We start with a nanobody modelled against phosphoglycolate phosphatase from Gammaproteobacteria. Nothing here is measured: every structure and every effect on binding is predicted.

Here is the target: MSLFEGWPDLVCFDLDGTLIDSVPDISKALDIALQSVGAAKAGEERARAWVGFGSSKLVSQALEWSGISIDTHESCHSAFLKAYFESVSENTTLYPNVEALLKAFKYNGVPMALITNKPSVFVKPILEHFGLSDYFSWQLGGDTLEEKKPSPVPLLHCSESIEAAPERCLMIGDSVADARAAQAANFKSVLVSYGYNHGIELSTLNPDVVIDDLAELLM

And the starting binder: QVQLQESGGGLVQPGGSLRLSCAASGSISSNSAFGWYRQTPGNQRELVATIVVEDVTKYADSLKGRFTISRENAENTVYLQMNSLKPEDTAIYYCKYENLDDSFGGVGYWGQGTQVTVSS

The predicted pose of the binder on its target:
């Protein structure tokens, strides 16, 4: 791996758009919520274009698209949260080579952290569903610490607890929040091209590398 | 700012019942999650039960239907009804609040905990 002369001292991972494709379940919950307020289903393609900015924003964009009054936002958002909590992982899938990469880091004694802005109430059942909980020494949701990405705080929390120098630490993510958190923490950064990037040219976010497949990190 | 106050803990004999309360004050969102967690010495906090919004609940499998979480919407109070208590249930019980209404999430808030002791 060209970013390091061997293995990093710490690897931090985003969840949605990096390790898992969560859009199918988010879309299902969004469509249930839209129907509860009399709107048509948005469908997975529209939901995929809207994810990545939190569920309140997702519902606002869907209501705007549907032409339903923003006055229904609170009830629609409640319906979304309930539907998503009931089915967080039924149609969610791992991206290619996730397990192979996690196993390689574990075999080589590299500590790993999950660092997501997703609320922790949704994170735990997802990790349990995929059997991934034991790979991560830290599982930080958006609510776990006083600050979340793009703040460097969650990254530094992990590196400082094991006294790892930031330049020996890696952040792997798919979004602006991941790139900015890594930059502010002085971590190396990888952005995956397959995530939720909304058509942004990822190189403009100044990551150390952009990859199309996690297996590229094993070379 | 959110503040959580747990109450209802105490000493109880095996087979007994307790009802824990968590009174939430401050800027409480209706689009929120509350959880009860418990902690024994030397262990991490363990999730006991979660309630999302007003009525969608999940429970730790190990509780075998003995505990019930509920929420009083008008007063922002969350309860944990604990029945058929066992010595293994001895722990500090914590309430957690999480605002789900924020695009990049709100900070989670914890109460100070209430001790439950089940002894023969």
């Amino acid at each position: 791996m060209s970013l390091f002369e061997g293995w990093p001292d710490l690897v931090c991972f985003d969840l949605d758009g990096t390790l898992i494709d969560s859009v199918p379940d988010i879309s299902k919950a969004l469509d249930i919520a839209l129907q509860s307020v009399g709107a048509a289903k948005a469908g997975e393609e529209r939901a995929r274009a809207w994810v990545g900015f939190g569920s309140s924003k997702l519902v606002s964009q869907a209501l705007e698209w549907s032409g339903i009054s923003i006055d229904t936002h609170e009830s629609c958002h409640s319906a979304f949260l309930k539907a998503y909590f009931e089915s967080v992982s039924e149609n969610t899938t791992l991206y290619p080579n996730v397990e192979a990469l996690l196993k390689a880091f574990k075999y080589n004694g590299v500590p790993m952290a999950l660092i997501t802005n997703k609320p922790s109430v949704f994170v735990k059942p997802i990790l349990e569903h995929f059997g991934l909980s034991d790979y991560f020494s830290w599982q930080l949701g958006g609510d776990t610490l006083e600050e979340k990405k793009p703040s460097p705080v969650p990254l530094l929390h992990c590196s400082e607890s094991i006294e790892a120098a930031p330049e020996r630490c890696l952040m792997i993510g798919d979004s602006v929040a991941d790139a900015r958190a890594a930059q502010a923490a002085n971590f190396k950064s990888v952005l995956v091209s397959y995530g939720y990037n909304h058509g942004i040219e990822l190189s403009t976010l100044n990551p150390d590398v952009v990859i199309d497949d996690l297996a590229e990190l094993l070379m | 700012q959110v503040q959580l106050q747990e109450s209802g803990g105490g000493l109880v004999q095996p087979g007994g019942s307790l009802r824990l309360s968590c009174a939430a004050s401050g800027s409480i969102s209706s689009n929120s999650a509350f959880g009860w967690y418990r902690q024994t010495p030397g262990n991490q906090r363990e999730l006991v039960a979660t309630i999302v919004v007003e009525d969608v609940t999940k429970y730790a499998d190990s509780l075998k239907g003995r505990f019930t979480i509920s929420r009083e919407n008008a007063e922002n109070t969350v309860y944990l009804q604990m029945n058929s208590l066992k010595p293994e249930d001895t722990a500090i019980y914590y309430c957690k609040y999480e605002n789900l209404d924020d695009s990049f999430g709100g900070v989670g808030y914890w109460g100070q905990g209430t001790q439950v002791t089940v002894s023969s």

Numbering is sequential along each chain, with no antibody scheme. The binder's CDR1 and CDR2 lie along the target helix bearing E74, L81, K82 and F85, while CDR3 reaches toward target P119, D143 and K148. We compare each mutant of the binder with the best design so far, the reference.

## V53L

We begin in CDR2 with V53L, and the predicted interaction suffers badly. The valine nestles against target S78, L81 and K82; with leucine, the binder has no reliable placement. The longer branch may not fit so close to the helix.

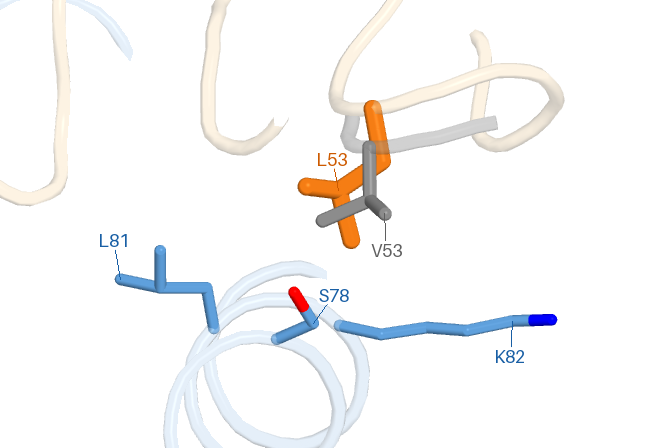
V53L beside target S78, L81 and K82, with the old side chain gray, the new one orange and target residues blue. Each close-up shows one of several predicted models, with close polar atoms joined by dashes; some don't hold up in repeat predictions, and the text doesn't count them.

## S30D and G105S

With S30D and G105S, modelled engagement wanes sharply. In the reference, S30 hydrogen-bonds to target E74, and the G105 backbone to target K148. The mutant's pose is uncertain. Aspartate might repel E74, but we cannot separate the changes.

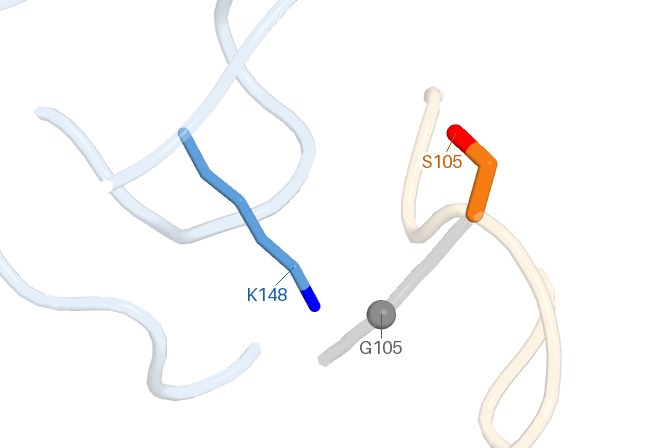
G105S near target K148, overlaid on the reference pose.

## K96I, E98D and F104W

Basically, K96I, E98D and F104W push predicted binding far downward. No convincing pose remains. Isoleucine cannot replace K96's salt bridge to target D143, aspartate may fall short of the target S120 backbone, and tryptophan adds bulk near target K148. Any of these could contribute.

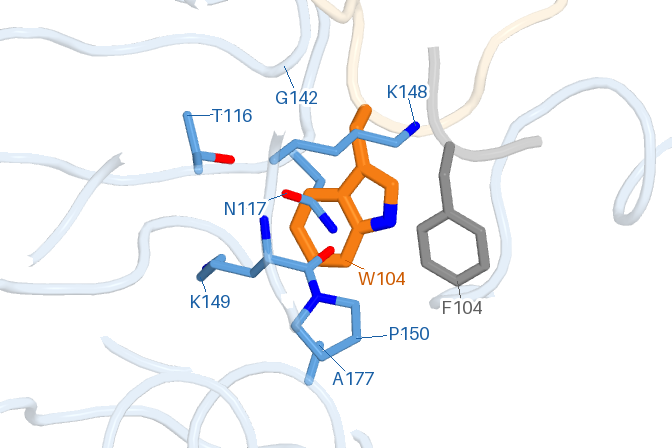
F104W overlaid on the reference pose, with nearby target residues including N117, G142 and K148.

## F104R and G105W

Once we make F104R and G105W, binding is expected to decrease. Both CDR3 positions lose their backbone hydrogen bonds to target K148. The tryptophan leans on that lysine instead, apparently too little compensation, and the arginine finds no lasting partner.

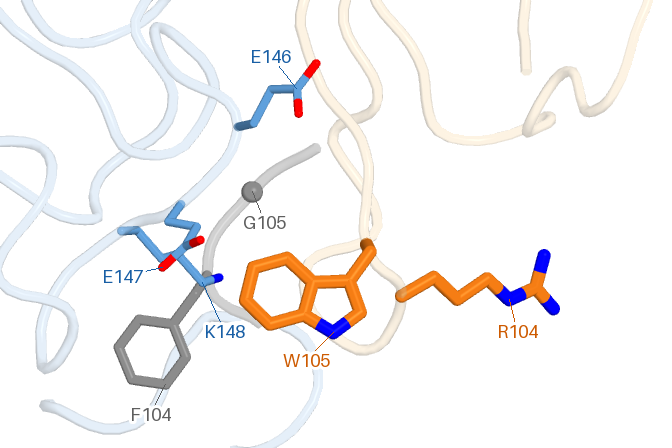
G105W and F104R near target E146, E147 and K148, with the old binder overlaid on the new pose.

## K96Y, L100F and D101S

Adding K96Y, L100F and D101S should, by prediction, make binding much weaker. The binder cannot be placed with confidence. Tyrosine removes the charge facing target D143, and phenylalanine may crowd the space by target L81 and P119. D101 only grazes the target, though we cannot rule it out.

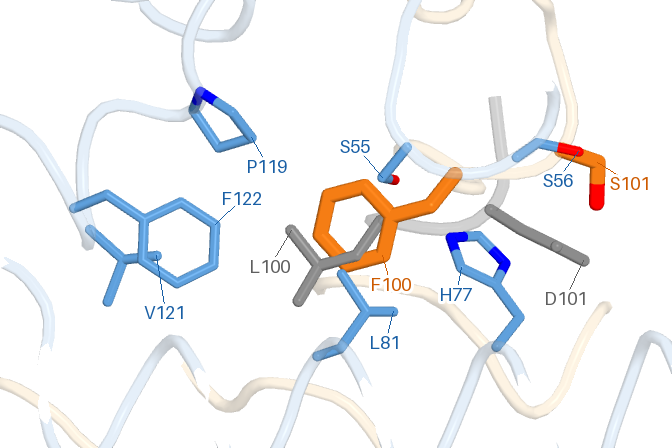
L100F and D101S among target residues including S56, H77, L81 and P119.

## G108S

The predicted interaction benefits from G108S. This CDR3 glycine already bonds backbone to backbone with target D143. Serine keeps that link and adds a hydrogen bond to the same aspartate, a natural partner for a small hydroxyl. Binder E98 also gains bonds to target S120 and the V121 backbone. This becomes our reference.

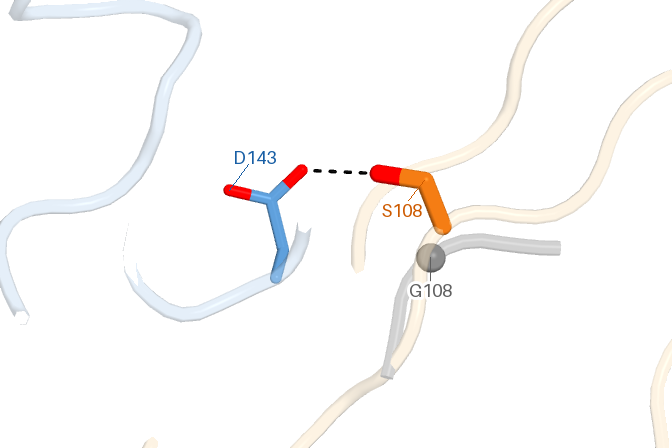
G108S beside target D143.

## D102I

With D102I, computed engagement falls steeply. This CDR3 aspartate rests on target G54 and hydrogen-bonds to S55 and the backbones of S55 and S56. It looks like a carboxylate capping the start of a helix. Isoleucine cannot do that, and the pose becomes uncertain.

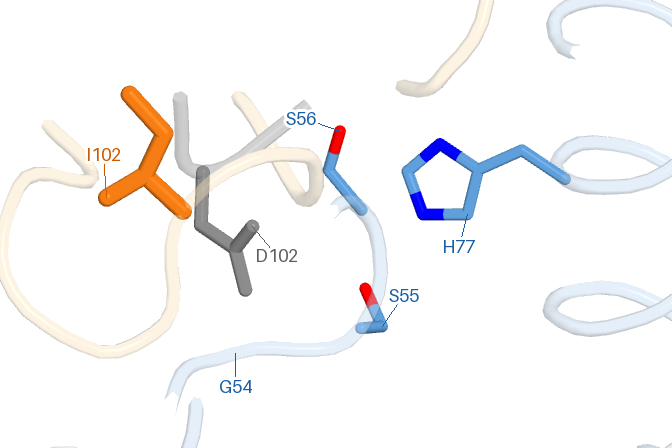
D102I beside target G54, S55, S56 and H77.

## S30R, S32N and V107R

Together, S30R, S32N and V107R push predicted binding upward. In CDR1, R30 turns a hydrogen bond with target E74 into a salt bridge. In CDR3, R107 keeps valine's contact with target E146 and adds a salt bridge. N32, like the serine, has no stable contact. Charge pairing is the likely reason, though no change is isolated. We carry all three forward.

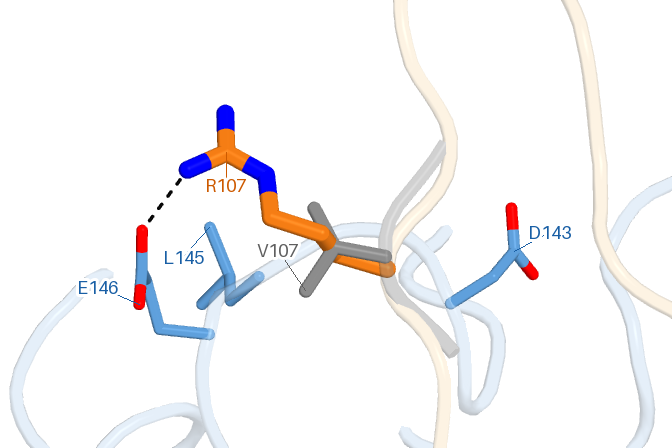
V107R beside target D143, L145 and E146.

## G105P

With G105P, binding is expected to increase over the reference. By now the glycine only brushes target K148, and proline makes no persistent contact, so contacts don't explain the gain. Perhaps proline stiffens CDR3 in a useful shape. We keep it.

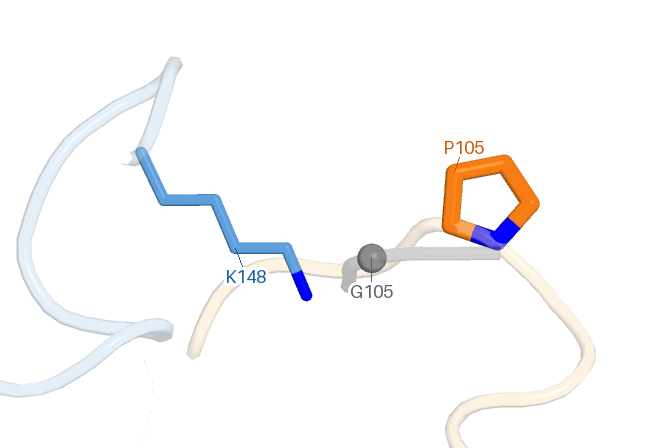
G105P near target K148.

## V52Q

Adding V52Q is predicted to make binding far weaker. This CDR2 valine sits against target L81, K82 and F85, a largely greasy patch. A longer, polar glutamine probably suits it poorly, and no dependable pose emerges.

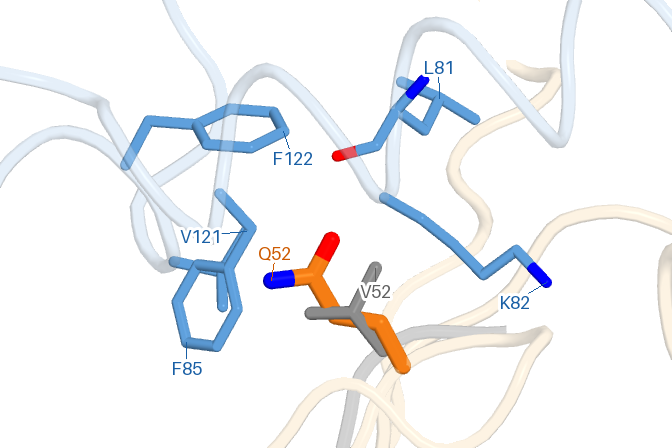
V52Q overlaid on the reference pose, near target L81, K82, F85, V121 and F122.

## N31D, E54D and S103T

The modelled interaction suffers with N31D, E54D and S103T. D31 keeps the hydrogen bonds to target H77 and S78. The shorter D54 still pairs with target K82 but no longer lies against it, and T103 loses serine's bond to target S56. Binder K96 also loses its bridge to target D143. The cost may be spread over several sites.

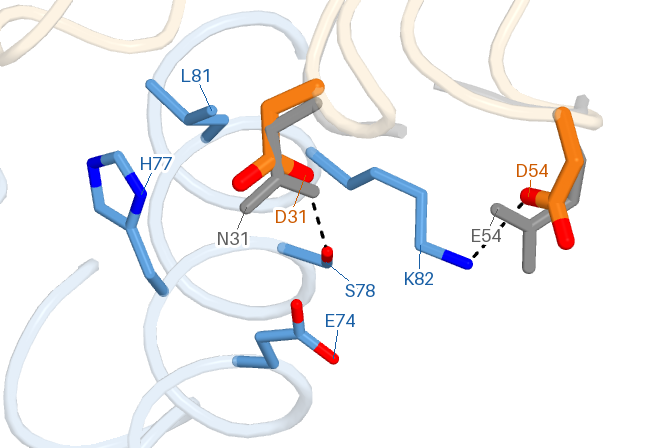
N31D and E54D along target E74, H77, S78, L81 and K82.

## A33Y

Predicted engagement drops sharply with A33Y. The small CDR1 alanine sits directly against target V121, probably leaving no room for a ring. The mutant has no trustworthy pose.

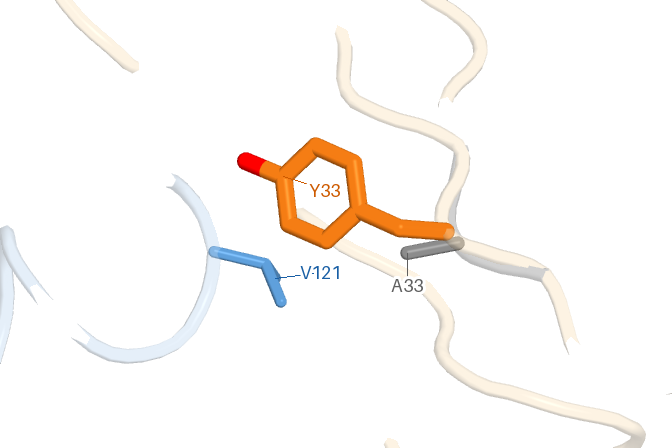
A33Y near target V121, overlaid on the reference pose.

## R30S, N31S and R107I

R30S, N31S and R107I drive computed binding a long way down. They remove the charges pairing with target E74 and E146, and shorten the side chain reaching target H77 and S78. With the pose unresolved, we cannot say which matters most.

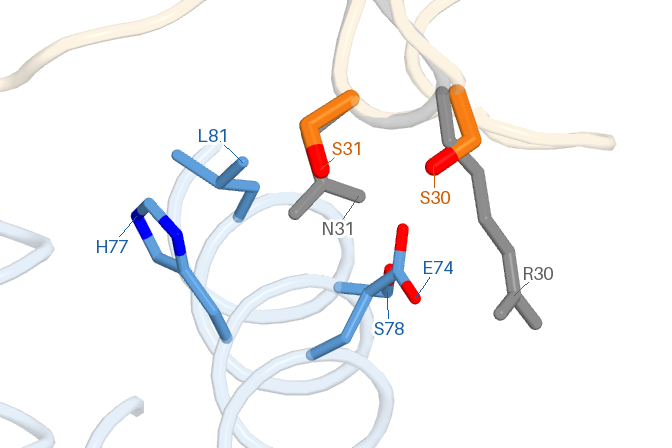
N31S and R30S overlaid on the reference pose, by target E74, H77, S78 and L81.

## N31T, D55E and S103Y

With N31T, D55E and S103Y, binding is expected to decrease greatly. Placement is doubtful, so we can only suggest causes. Threonine may miss target H77 and S78, glutamate may shift the salt bridge to target K82, and tyrosine may crowd target S56.

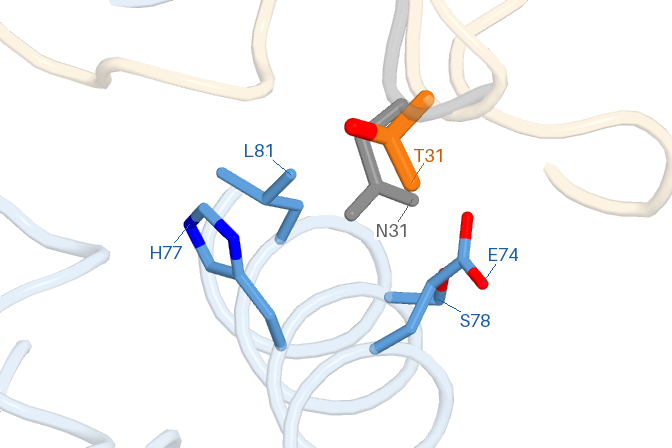
N31T overlaid on the reference pose, by target E74, H77, S78 and L81.

## D102A

Adding D102A is predicted to make binding weaker. Alanine gives up the hydrogen bonds to target S55 and S56 and merely skims S56. New contacts elsewhere, including binder F104 against target F53, apparently don't compensate. The loss is milder than with isoleucine, suggesting that the carboxylate matters and that greasy bulk costs extra.

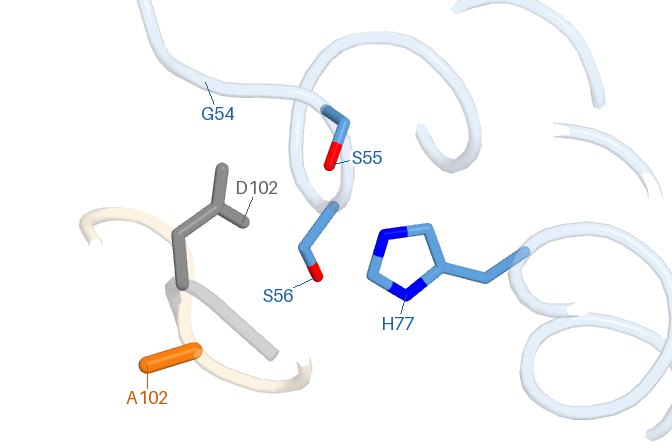
D102A beside target G54, S55, S56 and H77.

## S108I

The computed interaction suffers with S108I. Isoleucine still touches target D143 and keeps the backbone link, but serine's other hydrogen bonds disappear, as does binder K96's bridge to D143. Serine outperforms both glycine and isoleucine, which points to its hydroxyl.

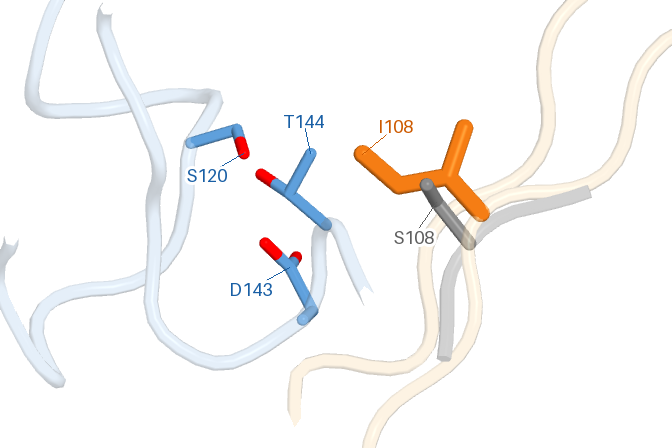
S108I beside target S120, D143 and T144.

## S29Y and F104R

Modelled engagement intensifies with S29Y and F104R, and we carry both forward. Neither position holds a steady contact before or after, so the interface offers no explanation. We saw F104R lose ground alongside G105W, but it is never tested alone.

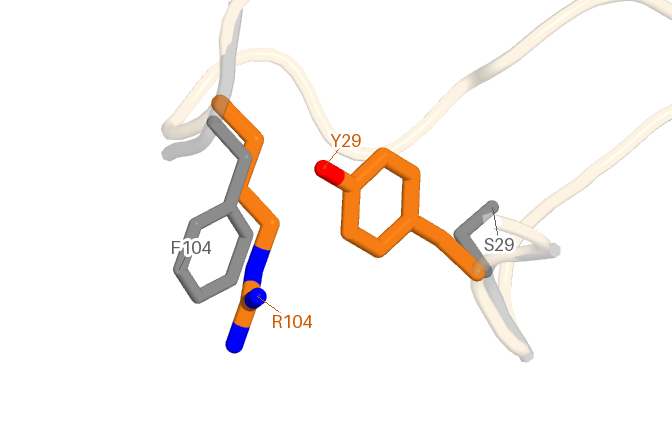
S29Y and F104R, with no target residue close enough to draw.

## R107P

Basically, R107P leaves predicted binding about where it is. Proline still lies against target E146 but gives up the salt bridge. That bridge may be dispensable, or proline's rigidity may offset its loss. The reference keeps its arginine.

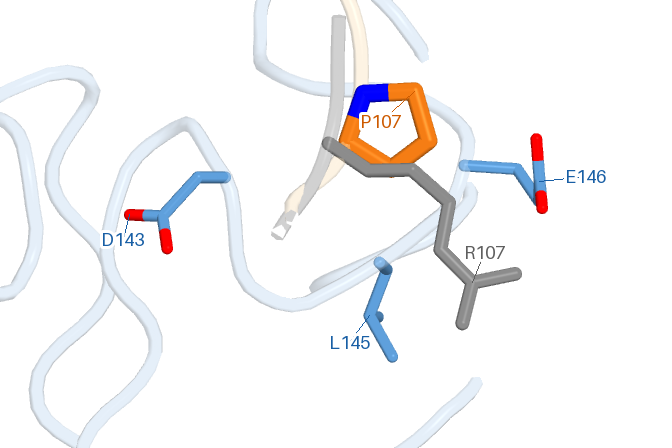
R107P beside target D143, L145 and E146.

## What the target wants

Our best design carries S29Y, S30R, S32N, F104R, G105P, V107R and G108S. It is predicted to bind far better than the start, with a confidently modelled interface.

Here is its sequence: QVQLQESGGGLVQPGGSLRLSCAASGSIYRNNAFGWYRQTPGNQRELVATIVVEDVTKYADSLKGRFTISRENAENTVYLQMNSLKPEDTAIYYCKYENLDDSRPGRSYWGQGTQVTVSS

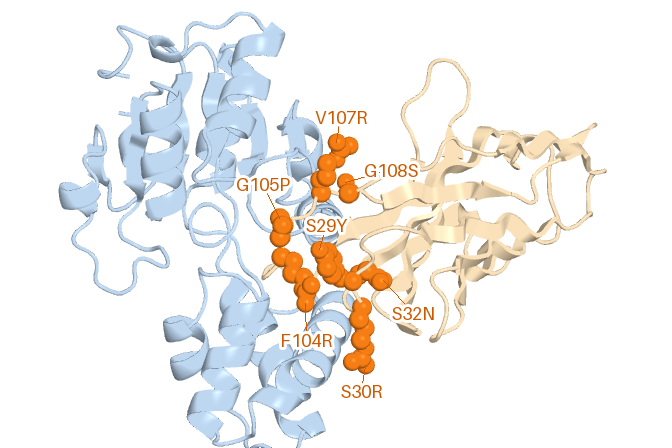
The final complex, with the target pale blue, the binder pale orange and side chains that differ from the start as orange spheres.

Against the target's L81, F85 and V121, the predictions favor compact, nonpolar binder residues: A33, V52 and, nearby, V53, with L100 less directly tested. Around that core, the favored design matches charges, placing R30 by target E74, and E54 and D55 by target K82, while N31 bonds to target H77 and S78. The evidence for those comes only from combined changes.

In CDR3, the predictions favor short polar side chains: aspartate at 102 for target S55 and S56, and serine at 108 for target D143. E98 stays too, bonding to the target backbone at S120 and V121. Proline is favored at 105, and either arginine or proline serves at 107. What they disfavor is extra bulk at 33 or 53, a longer polar residue at 52, and nonpolar replacements at 102 or 108.